Q: The starting design is an 88-residue minibinder against a META domain-containing protein from an unclassified Cetobacterium. How does it sit?

Target, possibly one domain of the protein: MKKIIFLLLLTLGILGCNNIDKKEKEVEISKIMDNEYTLVSEYKDLGITINFDKDRVYGFSGVNRYFGNYKIDGDKIKIGPLAGTRMAGPIESLQKEQKYLKQLESAKILKLKENSLLIETADKTLYFEKK

Starting binder: GPDDLPPMIFVIPRKNDDDDDDDDDYSLEYYFFPAEKKDGKILFKAYRQRKDKDDNPLSEKEPIGSVTVPDDENAIIDDLYDFIESVQ

In silico complex, binder last:
């Protein structure tokens, strides 16, 4: 009786630890997926946004809407080639949009803070704030 | 009417990472022409064209069907992109 209860408690403890790790990862992904973030490190006048769902990254890049696939492994992120709409706009806004999209396509590291999202790219870190 | 509206255009890059040969890179351009607006929905006629990396046509605009989406400016682009993914 006492030995059997002890063994059950040990097995439950081990299973509990594994479940805790999965829950924390799923919660972090869920926090990202349900939020819209606004770029604040640069191009503030354009209202650039980024959003994540299960398999897609997307948003507003200043003139156009953009869409891509992404994969996350730990803190590493790979963003696939970005599709988008082809709309007319001011030349300065289109130039800033192209710079943003090129930077985003070079993403390497994703960091989530409570109200902020950071994406380290080849050139610089993009800072986003939750809407 | 819808016949007077310009098309919605999407550009979808295609890269072959396994080959590393830029000559194989191209884009798919999707053109959605509004054809009918009825009952709070818009019917689009859809076309696809291949472009090289310099934006030169590699094919004619080929019809790929039609799609009806809600006439909601916040949803049209997302719904058209979902159609693009469904036909790829």
């Amino acid at each position: 009786m006492k030995k059997i209860i002890f063994l059950l408690l040990l097995t439950l403890g081990i299973l509990g630890c594994n479940n805790i790790d999965k829950k924390e990862k799923e919660v972090e992904i869920s926090k990202i997926m349900d939020n819209e973030y606004t770029l604040v490190s640069e191009y503030k006048d354009l209202g650039i946004t980024i959003n994540f769902d299960k398999d897609r990254v997307y948003g507003f890049s200043g003139v156009n809407r953009y869409f891509g696939n992404y994969k996350i492994d730990g803190d590493k992120i790979k963003i696939g080639p970005l599709a988008g709409t082809r709309m007319a706009g001011p030349i300065e806004s289109l130039q800033k949009e192209q710079k943003y999209l090129k930077q985003l396509e070079s993403a390497k590291i994703l960091k989530l803070k409570e109200n902020s999202l950071l994406i380290e790219t080849a050139d610089k870190t993009l800072y986003f704030e939750k809407k | 009417g819808p016949d007077d509206l310009p098309p919605m255009i999407f550009v979808i890059p295609r890269k072959n990472d396994d080959d590393d040969d830029d000559d194989d890179d191209y884009s798919l351009e999707y053109y959605f022409f509004p054809a009918e607006k009825k009952d709070g929905k818009i019917l689009f006629k859809a076309y696809r064209q291949r472009k090289d990396k310099d934006d030169n046509p590699l094919s004619e605009k080929e019809p790929i069907g039609s799609v009806t989406v809600p006439d909601d400016e916040n949803a049209i682009i997302d719904d058209l992109y979902d159609f693009i993914e469904s036909v790829q």

A: Every verdict on binding comes from a predicted interface score, and the structures too are computed rather than measured. The binder's first strand runs along target residues Pro81 to Arg86, with backbone hydrogen bonds to Gly84 and Arg86. Its helix covers target Phe67 and forms salt bridges with target Arg56 and Arg65. Each mutant is built on, and compared with, the parent sequence, meaning the best binder so far. All mutations are in the binder.

Q: What do Phe10Asp and Ile77Phe do?

A: Phe10, in the first strand, touches target Thr85, while helix residue Ile77 meets target Arg65, Phe67 and Thr85. The mutant is far inferior by the score and has no reliable pose. Burying a charge at 10 or crowding position 77 could be responsible.

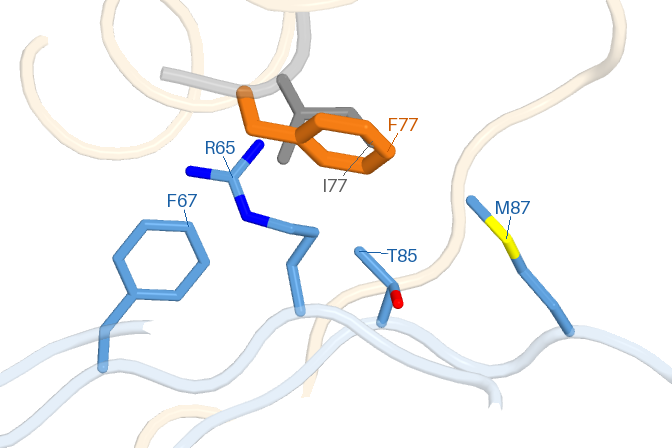
Ile77Phe is overlaid on the parent pose, with the old side chain gray, the new one orange, and target Arg65, Phe67, Thr85 and Met87 blue. The close-ups each come from a single predicted structure, whose polar contacts are dashed; a bond that most other predictions lack is treated as absent in the text.

Q: What about Asp82Phe with Glu85Pro?

A: Both original helix residues form salt bridges with target Arg56. The pair is predicted to be strongly deleterious, leaving the binder's placement uncertain. Removing both acids probably costs attraction, and proline may distort the helix.

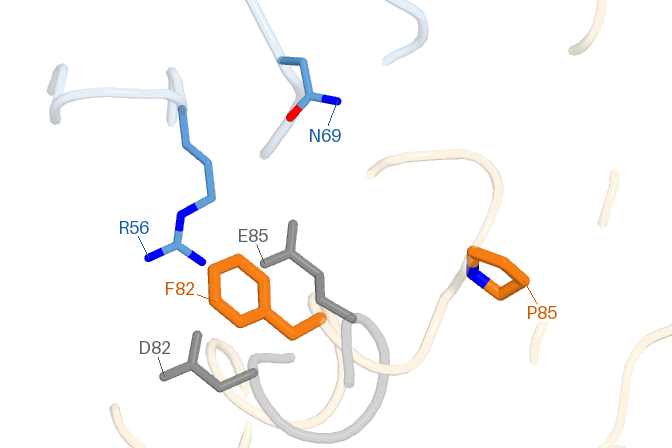
Asp82Phe and Glu85Pro appear with target Arg56 and Asn69.

Q: And Lys41Glu with Tyr81Leu?

A: Lys41, in the third strand, has no stable target contact, whereas Tyr81 on the helix rests against target Arg56, Phe67 and Ala83. This mutant is much inferior by the score. No dependable complex emerges, perhaps because leucine cannot replace a broad ring against arginine and phenylalanine.

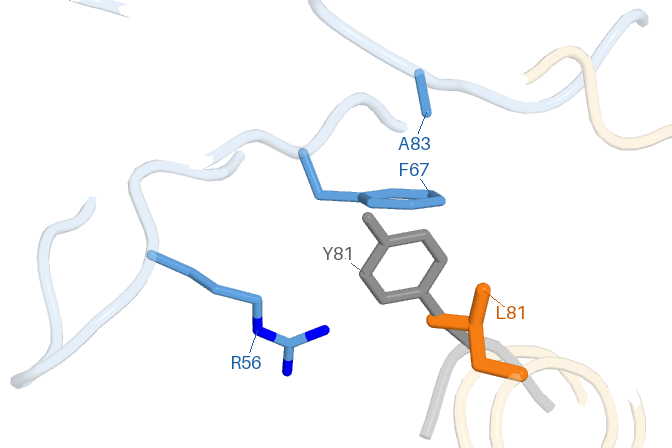
Tyr81Leu is shown with target Arg56, Phe67 and Ala83.

Q: How do Ala46Gly and Tyr81Ala fare?

A: Third-strand Ala46 makes no lasting contact, and Tyr81 has the same three partners. The combination is predicted to be severely deleterious, with no trustworthy pose. Alanine may leave a gap where the ring was, while glycine could loosen the binder's sheet.

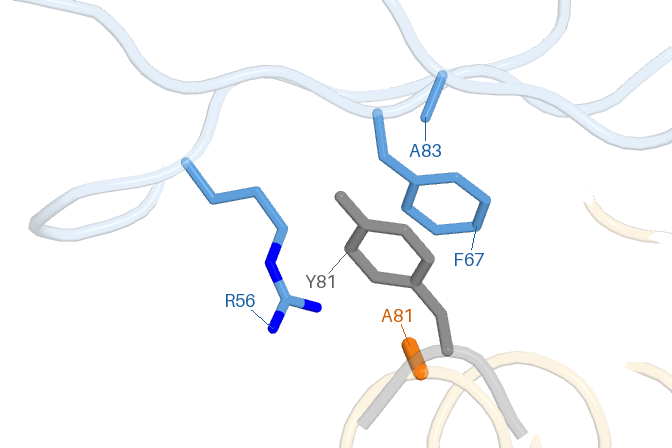
Tyr81Ala is overlaid on the parent pose beside target Arg56, Phe67 and Ala83.

Q: What happens with Phe10Leu and Glu85Met?

A: Phe10 lies against target Thr85, and Glu85 pairs with target Arg56. By the score, the mutant is greatly inferior. Its placement is unresolved, but losing aromatic surface, a negative charge or both is a plausible cause.

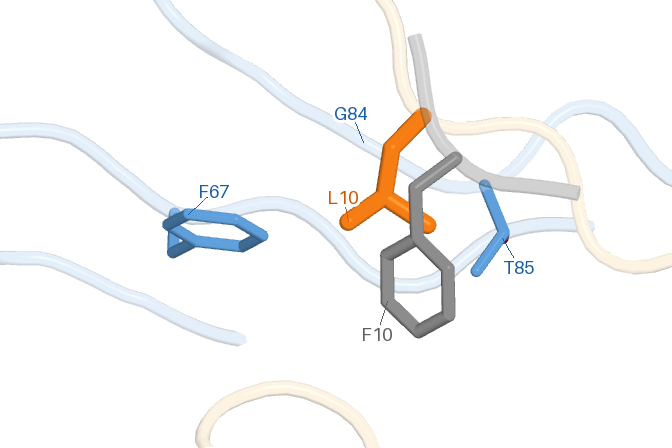
Phe10Leu appears with target Phe67, Gly84 and Thr85.

Q: What of Val11Phe and Pro13Glu?

A: In the first strand, Val11 hydrogen-bonds to the backbone of target Gly84 and touches Arg86. Pro13 nestles against target Pro81, Leu82 and Ala83. The mutations are predicted to be highly deleterious, and no clear pose results. A bulky ring might disturb the strand pairing, and glutamate seems ill suited to that nonpolar patch.

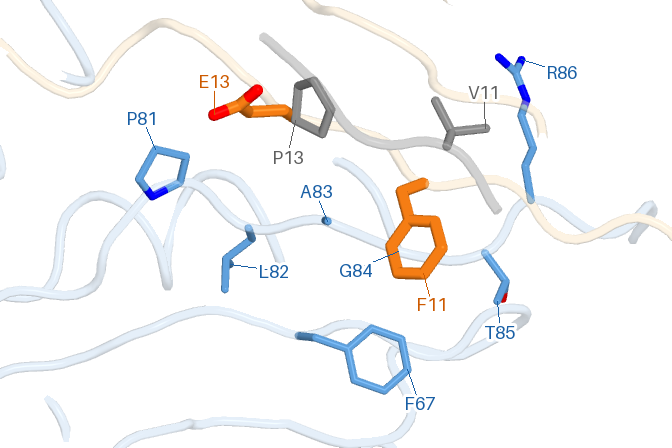
Val11Phe and Pro13Glu are shown with target Phe67 and Pro81 through Arg86.

Q: Suppose Val11Phe comes with Ile9His?

A: First-strand Ile9 shares a backbone hydrogen bond with target Arg86, and both it and Val11 lean on that arginine. The mutant is far inferior by the score and cannot be placed reliably. Suspicion falls on the recurring Val11Phe, though neither mutant isolates it.

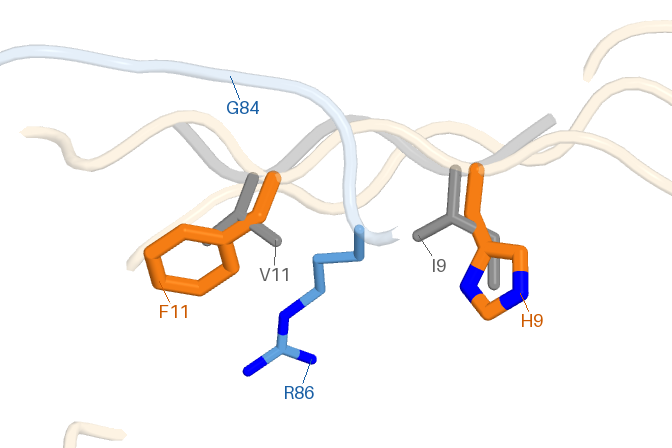
Val11Phe and Ile9His appear with target Gly84 and Arg86.

Q: And Ile9Val with Tyr81Ala?

A: Ile9 adjoins target Arg86, while Tyr81 spans target Arg56, Phe67 and Ala83. Together the mutations are predicted to be strongly deleterious, giving no credible pose. Valine is only one carbon smaller than isoleucine, so the missing ring seems the likelier cause.

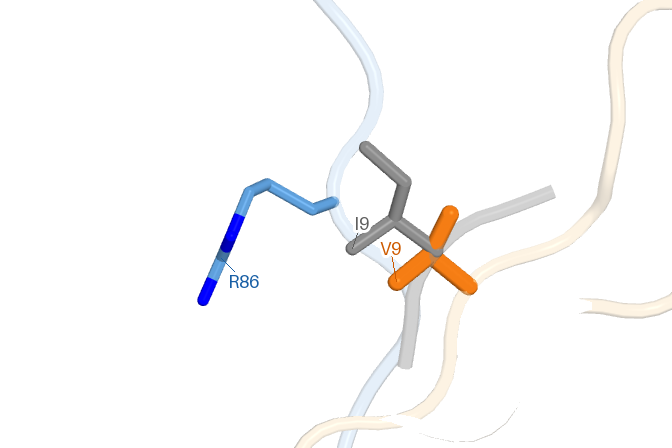
Ile9Val is shown beside target Arg86.

Q: What comes of Pro13Arg and Glu85Ala?

A: Pro13 contacts target Pro81, Leu82 and Ala83, and Glu85 bridges to target Arg56. The mutant is inferior by the score, by a wide margin, and its docking is uncertain. A long, charged side chain may fit poorly in place of compact proline, while alanine cannot form the salt bridge.

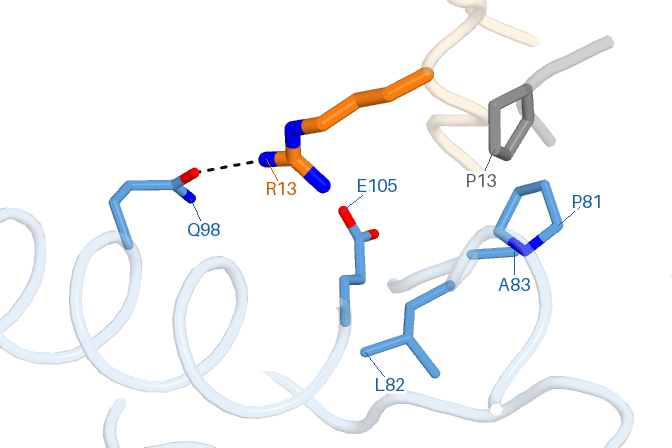
Pro13Arg appears with target Pro81, Leu82, Ala83, Gln98 and Glu105.

Q: How about Phe10Met with Glu29Tyr?

A: Phe10 touches target Thr85, and second-strand Glu29 forms a salt bridge with target Arg86. The pair is predicted to be severely deleterious, with no settled pose. Flexible methionine may pack less well than a flat ring, and tyrosine lacks the charge that complements arginine.

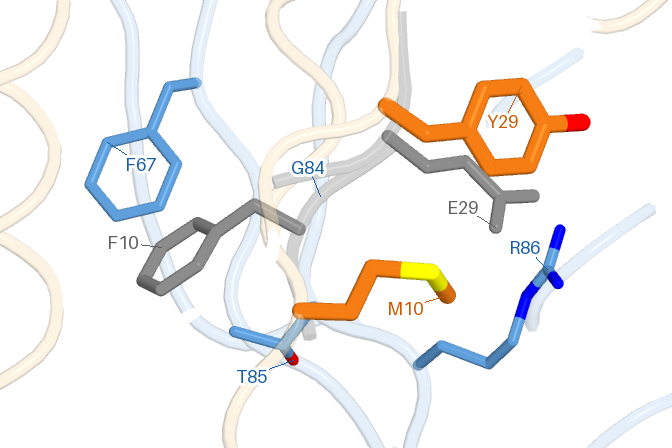
Phe10Met and Glu29Tyr are overlaid on the parent pose with target Phe67, Gly84, Thr85 and Arg86.

Q: What do Phe10Val and Tyr81His give?

A: Phe10 meets target Thr85, and Tyr81 covers target Arg56, Phe67 and Ala83. The mutant is much inferior by the score and lacks a convincing pose. Both replacements are smaller, so packing could suffer on strand and helix alike, even though histidine is aromatic.

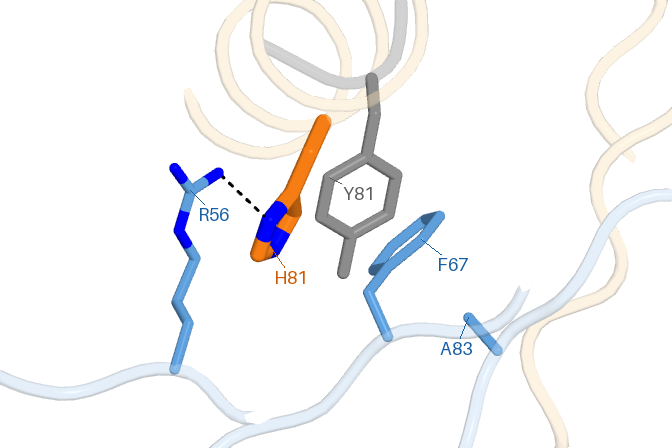
Tyr81His is shown with target Arg56, Phe67 and Ala83.

Q: And Glu29Asp with Lys51Pro?

A: Glu29 pairs with target Arg86, while third-strand Lys51 puts a like charge near that arginine. The combination is predicted to be highly deleterious, and the arrangement is unresolved. Aspartate may be too short to reach, and proline could disrupt the sheet, outweighing any relief from repulsion.

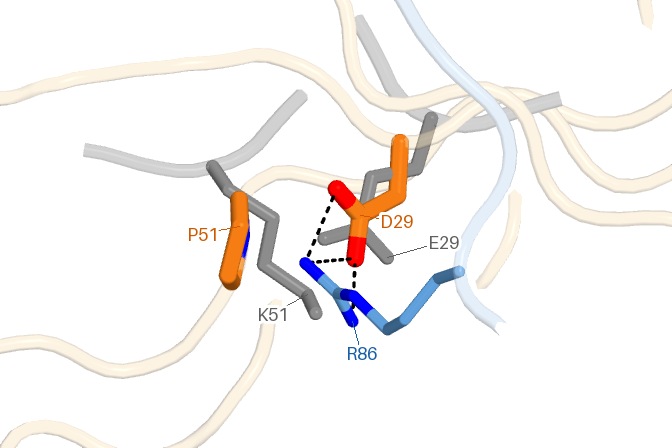
Glu29Asp and Lys51Pro appear with target Arg86.

Q: What about Glu29Ser and Ile77Glu?

A: Glu29 offsets the charge of target Arg86, and Ile77 sits against target Arg65, Phe67 and Thr85. By the score this mutant is far inferior, with no dependable placement. Serine gives up the salt bridge, and glutamate may be costly to bury beside a phenylalanine despite the nearby arginine.

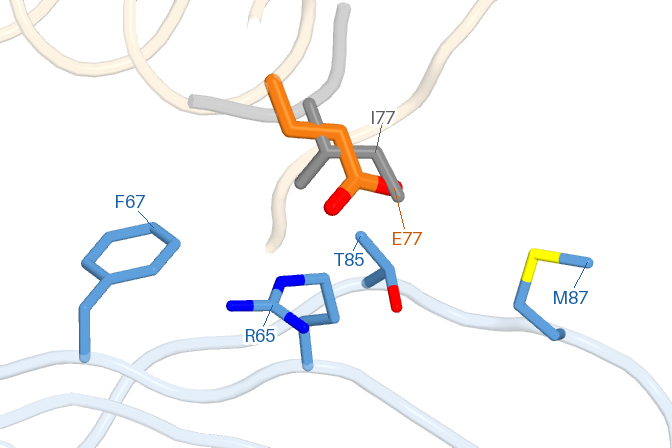
Ile77Glu is shown with target Arg65, Phe67, Thr85 and Met87.

Q: How do Tyr81Glu and Glu85Tyr fare?

A: Both original residues engage target Arg56, and Tyr81 also reaches target Phe67 and Ala83. The swap is predicted to be strongly deleterious and yields no reliable complex. The helix still carries the same side chains, which suggests that their exact positions matter.

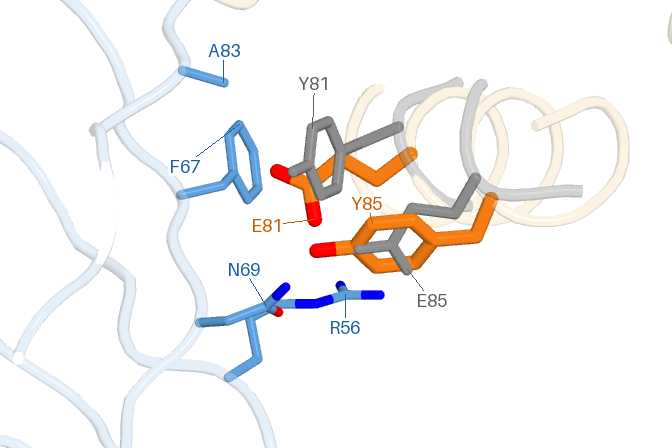
Tyr81Glu and Glu85Tyr are overlaid on the parent pose with target Arg56, Phe67, Asn69 and Ala83.

Q: What happens with Ile9Thr and Tyr47Arg?

A: Ile9 hydrogen-bonds to and rests against target Arg86, while third-strand Tyr47 has no consistent target partner. The mutant is superior by the score and becomes the parent sequence. Thr9 keeps both interactions, and Arg47 gains no steady one, so the contacts do not explain the gain. Threonine suits strands and may offer arginine a more polar neighbour, but either mutation could be responsible.

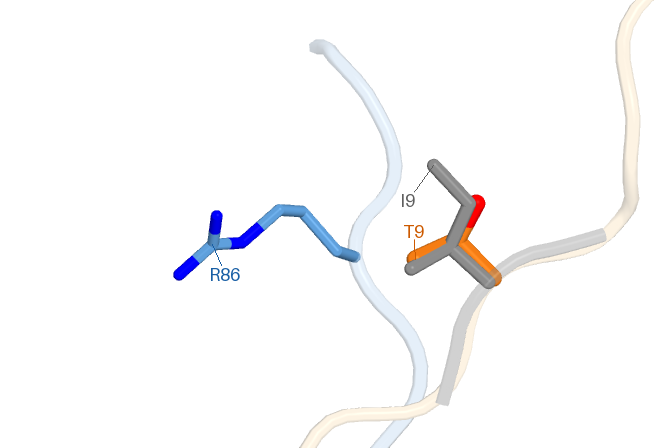
Ile9Thr appears beside target Arg86.

Q: And Asp4Gly with Ile77Ala?

A: Loop residue Asp4 makes no stable contact, and Ile77 touches target Arg65, Phe67 and Thr85. The pair is predicted to be beneficial, and both join the parent sequence. Ala77 retains only the Arg65 contact, while binder Asp78 now lies against target Phe67. A smaller side chain may let the helix settle differently, although the glycine could also contribute.

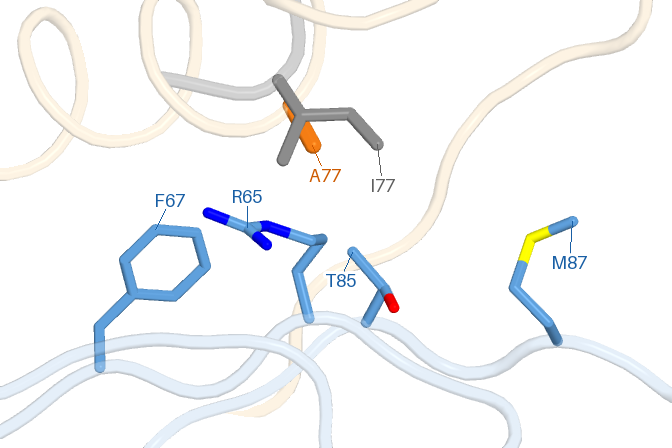
Ile77Ala is shown with target Arg65, Phe67, Thr85 and Met87.

Q: What do Asp22Glu and Ser59Thr do?

A: Both positions lie in loops without persistent target contacts. The mutations are predicted to be neutral, so the parent sequence stays. Neither new residue engages the target steadily, which probably explains why these conservative changes matter little.

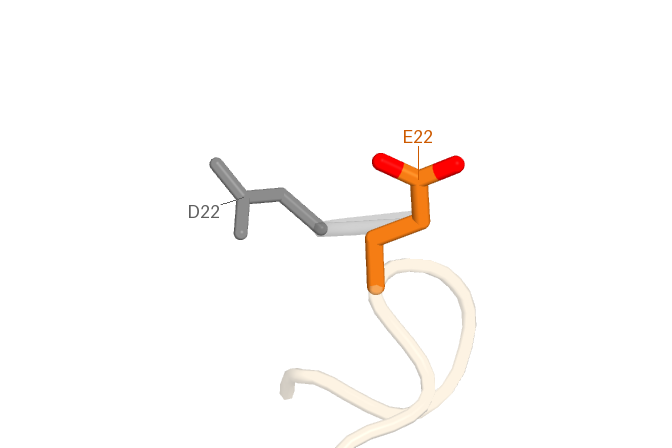
Asp22Glu is shown with the parent binder overlaid on the new pose and no target residue near enough to draw.

Q: How about Ile12Phe with Asp78Gln?

A: First-strand Ile12 touches target Ala83. Asp78, on the helix, forms a salt bridge with target Arg65 and contacts Phe67. The mutant is far inferior by the score and is not kept. Phe12 and Gln78 still touch target Ala83 and Phe67 respectively, but the salt bridge disappears, and binder Tyr81 loses target Ala83. The lost charge, or the larger ring displacing the tyrosine, could account for it.

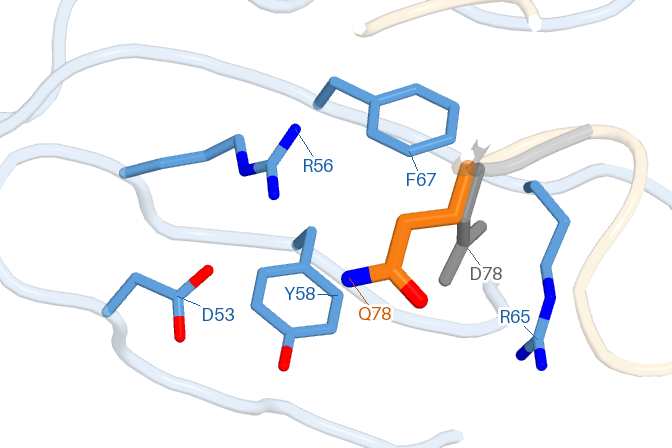
Asp78Gln appears with target Asp53, Arg56, Tyr58, Arg65 and Phe67.

Q: And Lys51Phe with Ala75Lys?

A: Lys51 sits near the like-charged target Arg86, and loop residue Ala75 has no regular contact. This pair is predicted to be neutral and is not carried forward. Neither new residue holds a target contact, and binder Asp55, in a loop, loses its salt bridge to Arg86. Reduced repulsion and lost attraction may roughly cancel.

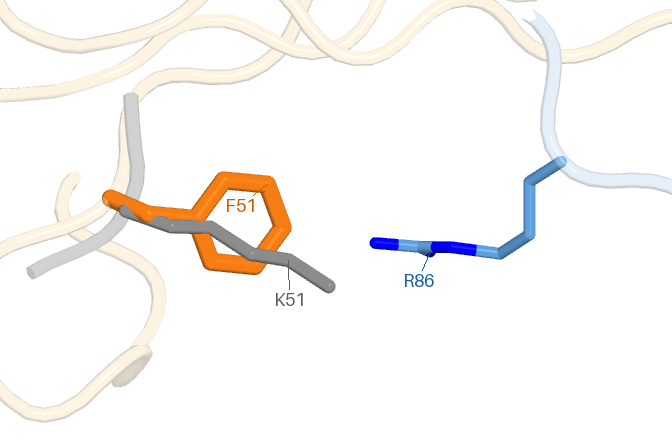
Lys51Phe is shown with target Arg86.

Q: Which design comes out best overall?

A: The one carrying Asp4Gly, Ile9Thr, Tyr47Arg and Ile77Ala, which is superior to the start by the score and has a confidently predicted interface.

Final binder: GPDGLPPMTFVIPRKNDDDDDDDDDYSLEYYFFPAEKKDGKILFKARRQRKDKDDNPLSEKEPIGSVTVPDDENAIADDLYDFIESVQ

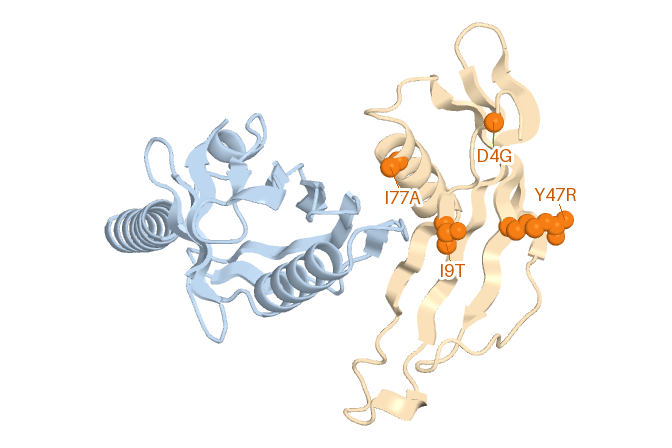
The whole final complex shows the target in pale blue, the binder in pale orange, and side chains that differ from the start as orange spheres.

Q: What does this target want from a binder?

A: The predictions favor a strand whose backbone pairs with target Arg86 and Gly84, here through Thr9 and Val11. Alongside, nonpolar Phe10, Ile12 and Pro13 cover target Phe67, Thr85 and Pro81 to Ala83. On the helix, they favor a small residue such as alanine at 77, and tyrosine at 81 against target Arg56, Phe67 and Ala83. They also favor acids facing the target's arginines: binder Asp78 for Arg65, Asp82 and Glu85 for Arg56, and Glu29 for Arg86, where Asp55 seems more dispensable.

Because the mutations come in pairs, lessons about single positions remain inferences. With that caution, the predictions argue against bulky rings at binder positions 11, 12 and 77, charges at 10, 13 and 77, replacing Phe10 or Tyr81, removing Glu29 or the helix's interface acids, and introducing proline at 51 or 85.